Target, an Arm DNA-binding domain-containing protein from Bacteroidales (possibly just one domain of it): METKIKEDKKDKRRSTFAILFYINRTKIRKDGMCQLLCNISIDAESQQVGTKVSVNPSLWDSTQGRAAGRSQNALQVNKSIDELTERIKNHHKEIKESLGFVTAELVKNALKGIAQKPLTLMKLFEEHNDEFKKRVGVDRKKEAHDVYVVSYNHLLAFIRKKYDADDVTLRSLNWKIRSMLTPLVQRKVIP

Starting design, a 63-residue minibinder: MKLNKEQREIAKELVRFALEKTKGGNKDEIAINALSILLFVLGVDEDEAFKVARKVLKEVKNE

Folding the sequences together gives this model.
């Protein structure tokens, strides 16, 4: 005789994704306009994205995250918001399908038109080792870094033997470990 | 966490490869770390990645 409590397990596998548009009223340009800014939050990570959209600050409704009224500026701003929102959602979906996870930084880079190389296994491992190395002699041991370097070299040799390549994209590995996915860039590596 | 059949065979291949390439008393640690980092890069929780890697190593040694 036990009642199922809905909220007990609601947050365990929850991924969050929020988009917020705003302006900074203390930074008015010479033409009297403000830059439209965007914050992208995915899980515990946030990224600010500047836009080339100019907003008349007297029209901005911060509660709604939109421009008010039907002036040309308001219509153009709100059209830009809708278009950027759709681009953000599309990048989020594409990245998540390709990698099995997504971060605000990955979405921001896609929006900026930076040529994103596909995320690859050996590059990510190298980045992990580089970040670990920066902390050696601070709060990480050289011996642990040495082990990561050896493990990297063995994985590289394995990738070369098995795949005849120096690296593999995460998409090509097709390891659908969905129940355990978290953003790699947000993980703290403990030695 | 559960690796499917294909994933488990690839994980075993990596562990066998790392054990073969490493001479010395720390070869088990190096093989576990290689598979654990692969899993970590793929988004598996760090503690779970080590748990899985230890299990795969045990399976390889029982062959």
């Amino acid at each position: 005789m036990e009642t199922k409590i809905k909220e007990d397990k609601k947050d365990k596998r929850r991924s969050t994704f929020a988009i917020l548009f705003y302006i900074n009223r203390t930074k008015i340009r010479k033409d009297g306009m403000c830059q439209l800014l965007c914050n992208i939050s995915i899980d515990a990570e946030s990224q600010q994205v500047g836009t080339k959209v100019s907003v008349n600050p007297s029209l901005w409704d911060s509660t709604q995250g939109r421009a008010a009224g039907r002036s040309q500026n308001a219509l153009q701003v709100n059209k830009s918001i809708d278009e950027l929102t759709e681009r953000i959602k599309n990048h989020h979906k594409e990245i998540k399908e390709s990698l099995g996870f997504v971060t605000a930084e990955l979405v921001k880079n896609a929006l900026k038109g930076i040529a994103q190389k596909p995320l690859t296994l050996m590059k990510l491992f190298e980045e992990h080792n580089d970040e670990f190395k920066k902390r050696v002699g601070v709060d990480r041991k050289k011996e642990a870094h040495d082990v990561y370097v050896v493990s990297y070299n063995h994985l590289l040799a394995f990738i070369r033997k098995k795949y005849d390549a120096d690296d593999v994209t995460l998409r090509s590995l097709n390891w659908k470990i969905r129940s355990m996915l978290t953003p790699l860039v947000q993980r703290k590596v403990i030695p | 966490m559960k690796l499917n059949k294909e994933q488990r065979e690839i994980a075993k291949e990596l562990v066998r490869f790392a054990l073969e390439k490493t001479k010395g008393g720390n070869k088990d640690e190096i093989a576990i770390n290689a598979l654990s980092i692969l899993l970590f890069v793929l988004g598996v929780d760090e503690d779970e990645a080590f748990k899985v890697a230890r299990k795969v190593l045990k399976e390889v040694k029982n062959e």

The site lies toward the target's C-terminus and mixes helices with loops. The binder's first helix rests against target residues H154 to K162, while its second reaches across V147 to S151 and L121 to H128. Both meet the target's loop residue W175.

All structures and outcomes here come from computer prediction, with nothing measured in the lab. Each candidate is compared with its parent, the best design so far.

## Candidate 1: L14A

In the binder's first helix, L14 sits against the target's L155 and F158. What does substituting alanine do?

Result: The predicted effect is strongly negative, and no reliable bound arrangement emerges. Alanine is probably too short to fill the space beside these hydrophobic residues.

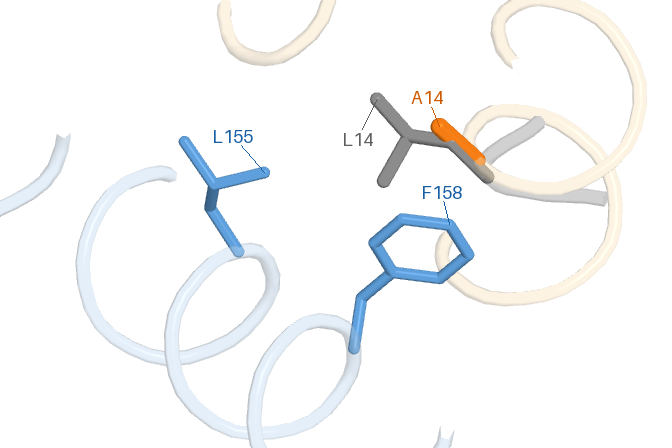
L14A beside target L155 and F158, with the old side chain gray, the new one orange and target residues blue. In every panel, a dashed line is a polar contact in that particular model; the description keeps to bonds found in a majority of the models.

## Candidate 2: G43K and E46L

The binder's loop residue G43 hydrogen-bonds through its backbone to target R187, and E46, in the third helix, grazes target K188 and I190. How does a candidate with lysine and leucine at these positions fare?

Result: The pair has a large negative predicted effect, leaving the binder's placement uncertain. Lysine might strain the loop or repel the target's nearby positive charges, but neither substitution is tested alone.

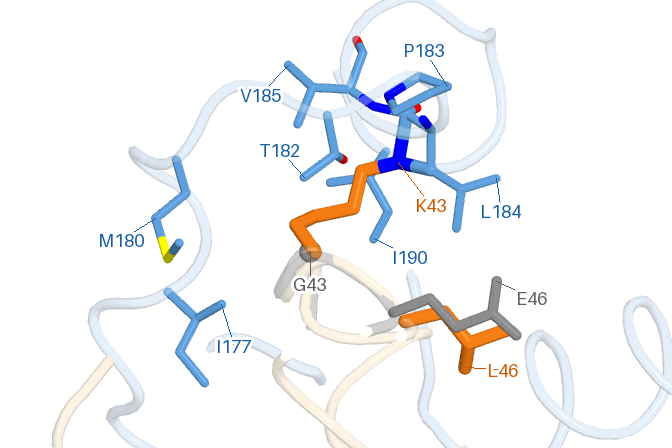
G43K and E46L, with target residues including P183, L184 and I190.

## Candidate 3: Q7V

Binder Q7, in the first helix, lies against target W175. What happens with the shorter, nonpolar valine?

Result: The predicted effect is neutral, so the parent stays. V7 leaves W175 and only brushes target M180, suggesting that glutamine's packing contributes little here.

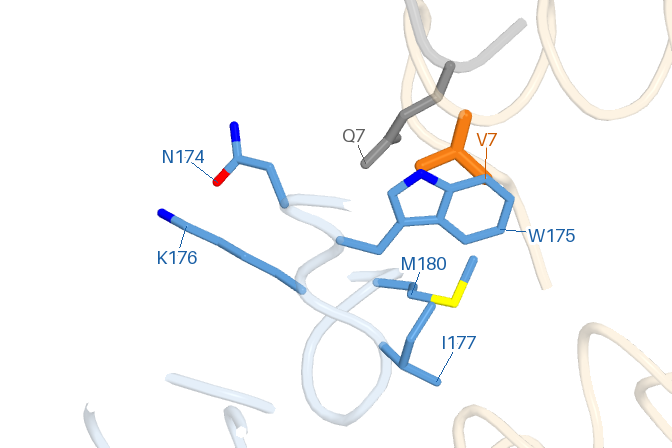
Q7V near target W175, I177 and M180.

## Candidate 4: E13G

E13, in the binder's first helix, touches target F158 and forms a salt bridge with target K162. What follows from removing its side chain?

Result: The prediction is sharply negative, with no trustworthy complex. Glycine cannot supply the charge pairing or the packing, and it also tends to destabilize helices. Any of these could contribute.

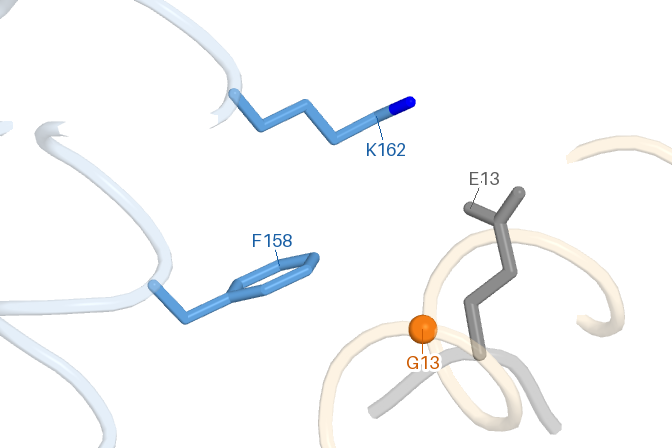
E13G opposite target F158 and K162.

## Candidate 5: I30V

In the binder's second helix, I30 meets target V150 and makes a backbone hydrogen bond with target S151. Does trimming one methyl group change the prediction?

Result: The predicted effect is positive, and this candidate becomes the parent. V30 keeps both interactions, while binder F40 gains contact with target L184. The smaller side chain may let the helix settle differently, though the local contacts offer no clear explanation.

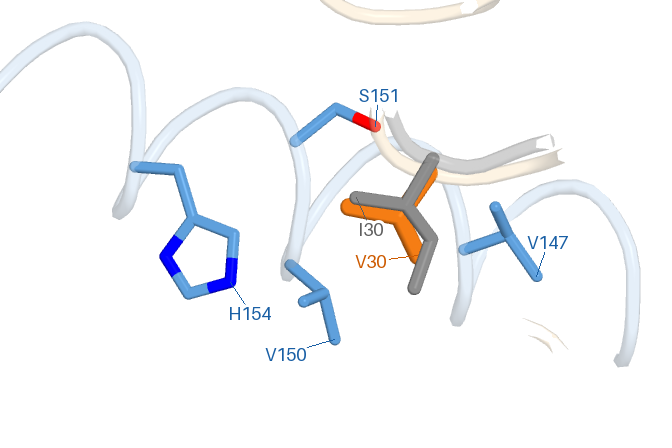
I30V among target V147, V150, S151 and H154.

## Candidate 6: Q7M

In the new parent, binder Q7 both rests on target W175 and hydrogen-bonds to its backbone. How does methionine compare?

Result: Methionine's predicted effect is negative. M7 moves to target N174, to which binder E6 now hydrogen-bonds. Binder I10 loses target W175, and binder V44 loses target I177. Since valine gave up W175 without penalty in the earlier parent, this wider rearrangement may be the real cost.

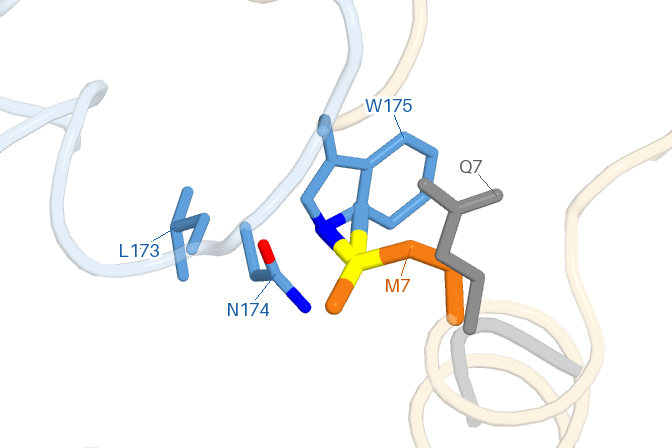
Q7M beside target L173, N174 and W175.

## Candidate 7: I37F

I37, in the binder's second helix, contacts target F125, H128 and Y148. What is the effect of putting an aromatic ring here?

Result: The prediction moves in a positive direction, and I37F is carried forward. F37 keeps target F125 and H128, gives up Y148, and reaches L121, L124 and I190. Its broad ring probably fills this largely hydrophobic patch more completely.

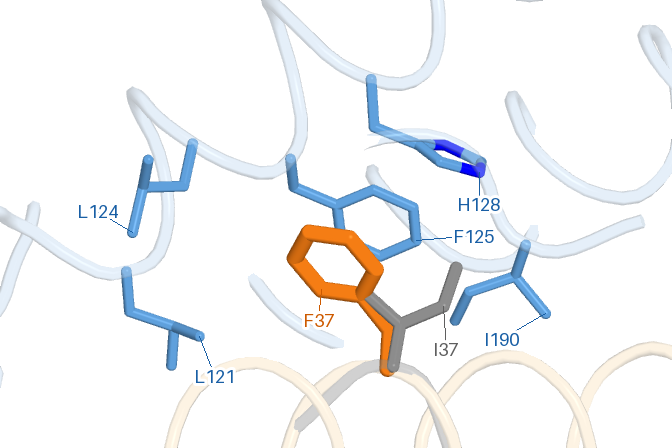
I37F with target L121, L124, F125, H128 and I190, the old binder overlaid on the new pose.

## Candidate 8: E46W

Binder E46 now has only glancing contact with target R187 and P191. How does a bulky tryptophan do in its place?

Result: The predicted effect is negligible, and E46 stays. W46 does settle against target H128 and P191, so added contact need not improve a design. The new packing may merely offset the loss of a negative charge near R187.

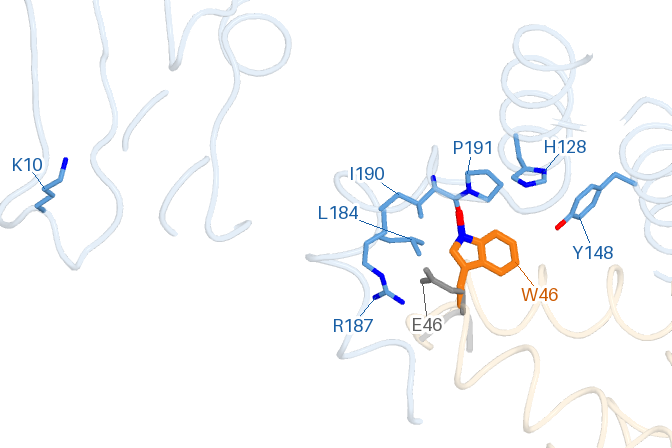
E46W, with target residues including H128, R187 and P191.

## Candidate 9: F17V

F17, in the binder's first helix, covers target A157, F158 and K161. What happens when valine takes over?

Result: A large negative effect is predicted. V17 only skims target H154 and F158, and a new contact between binder V30 and H154 does not compensate. Valine is hydrophobic too, but apparently lacks the reach and flat surface needed here.

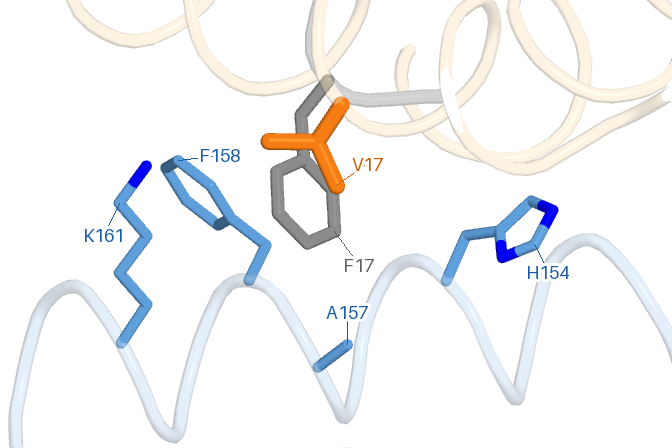
F17V facing target H154, A157, F158 and K161.

## Candidate 10: F40Y

In the binder's second helix, F40 nestles against target L184, R187 and I190. What does adding a hydroxyl to the ring do?

Result: The predicted effect is neutral, and the parent is retained. Y40 makes no consistent contact with the target, which hints that phenylalanine's contacts were worth little.

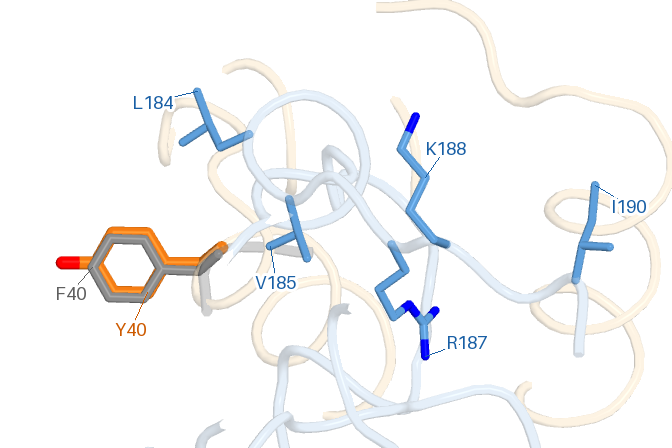
F40Y near target L184, R187 and I190.

## Candidate 11: N33R and F40W

Binder N33, also in the second helix, touches target Y148, while F40 still meets target L184, R187 and I190. How do arginine and tryptophan perform together?

Result: Their joint predicted effect is positive, and both pass into the new parent. R33 lies along target V147 and Y148 and hydrogen-bonds to the backbone of P191, the target's last residue. W40 contacts target H128, P183, K188, V189 and I190. Binder F50 also gains P191, while binder E29 loses V147.

The two larger side chains plausibly hold the target's tail against the rest of the site, but this candidate cannot divide the credit between them.

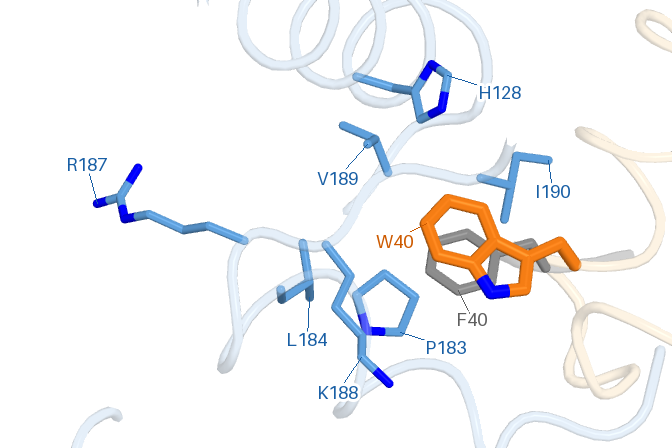
F40W among target residues including H128, P183, K188, V189 and I190.

## Candidate 12: I10L and L14I

In the binder's first helix, I10 contacts target F158 and K162, and L14 contacts target L155 and F158. What comes of swapping these isomers?

Result: The prediction is essentially unchanged, so the parent stays. Both positions keep their partners, although binder E46 loses target P191. Preserving size and hydrophobicity seems to be enough for this pair.

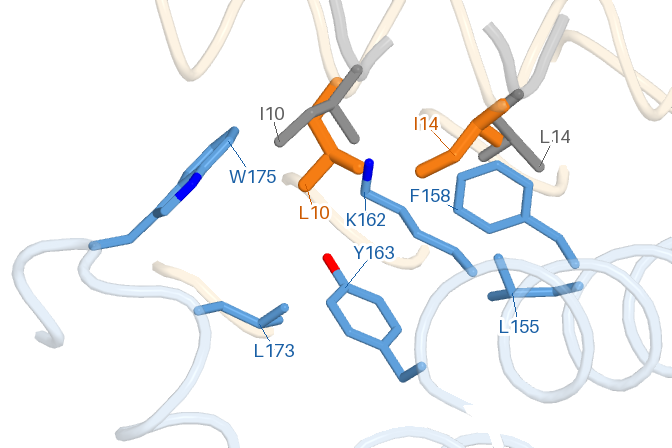
I10L and L14I, with target residues including L155, F158 and K162.

## Candidate 13: R33V and G43H

Binder R33 spans target V147 and Y148 and bonds to the P191 backbone, while binder G43 now just grazes target S179. What do valine and histidine do here?

Result: Together they have a negative predicted effect. V33 touches target V147, Y148 and S151 but loses the hydrogen bond, and H43 meets target L184. Binder E29 regains V147, while W40 loses target H128 and F50 loses P191. A looser hold on the tail is a likely cause, though histidine may share responsibility.

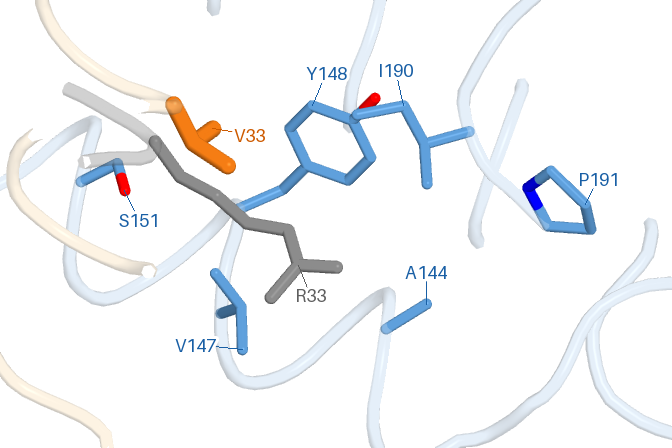
R33V, with target residues including V147, Y148, S151 and P191.

## Candidate 14: L14P

Binder L14 still rests on target L155 and F158. How does the design respond to proline?

Result: The predicted effect is negative, and the binder shifts on the target. P14 retains only F158, binder I10 loses target F158 and K162, and R33 trades its hydrogen bond to P191 for one to Y148. New contacts from binder E29 to V147 and V41 to L121 do not make up the difference. Like alanine, proline probably underfills the space, and it may also distort the helix.

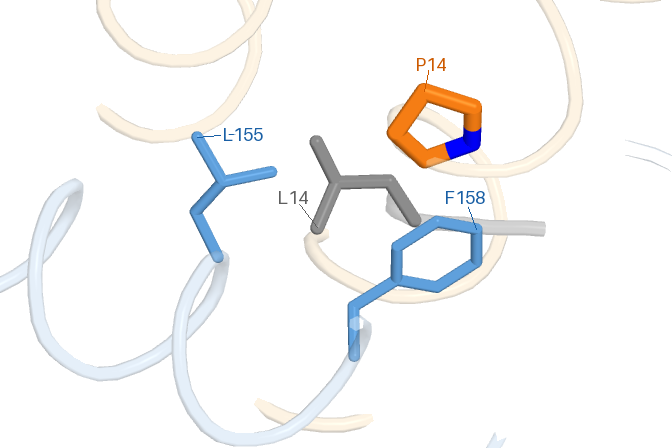
L14P next to target L155 and F158.

## Candidate 15: R33Q

Binder R33 links target V147 and Y148 with the backbone of P191. What happens with glutamine, which is polar but shorter and uncharged?

Result: The substitution is strongly negative in the prediction. Q33 keeps V147 and Y148 but hydrogen-bonds to Y148 instead of P191. Binder E29 regains V147, yet W40 loses target V189, and both E46 and F50 lose P191.

This single change supports the idea that arginine's length and charge help secure the tail. The contacts do not explain why it costs more than R33V with G43H.

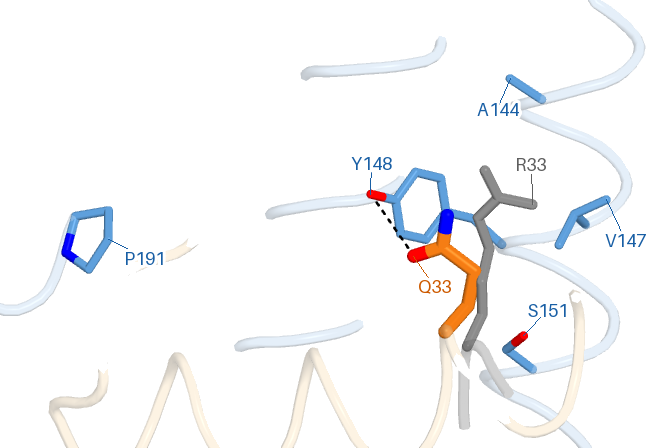
R33Q beside target A144, V147, Y148, S151 and P191.

## What this target wants

The best design overall is candidate 11, which carries I30V, N33R, I37F and F40W. It is predicted to be far better than the start, with a confidently modelled interface.

Final sequence: MKLNKEQREIAKELVRFALEKTKGGNKDEVAIRALSFLLWVLGVDEDEAFKVARKVLKEVKNE

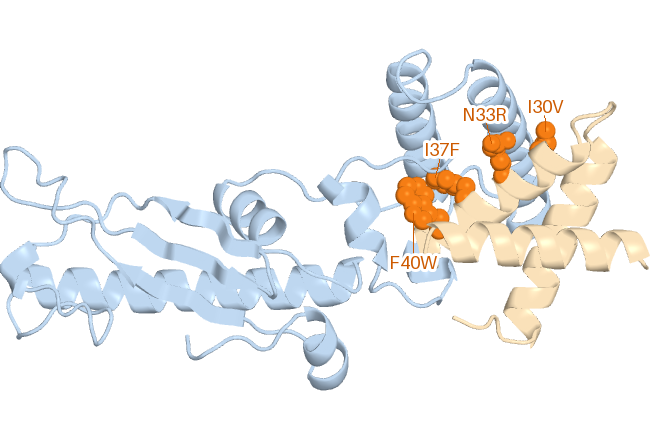
The final complex, with the target pale blue, the binder pale orange and side chains that differ from the start as orange spheres.

On the binder's first helix, the predictions favor close packing around target F158: a leucine-sized hydrophobic residue at 14, phenylalanine at 17, and glutamate at 13 to pair with target K162. Leucine at 10 with isoleucine at 14 is tolerated.

On the second helix, they favor valine at 30 beside target V150 and S151, and phenylalanine at 37 against target L121, L124, F125 and H128. Arginine at 33 reaches the backbone of target P191. Tryptophan at 40 accompanies it against the tail, though its separate contribution is untested.

The predictions argue against alanine or proline at binder position 14, glycine at 13, valine at 17, glutamine at 33 and methionine at 7. Both candidates that replace G43 also fare worse, but each carries a second substitution, so keeping that glycine is only a precaution.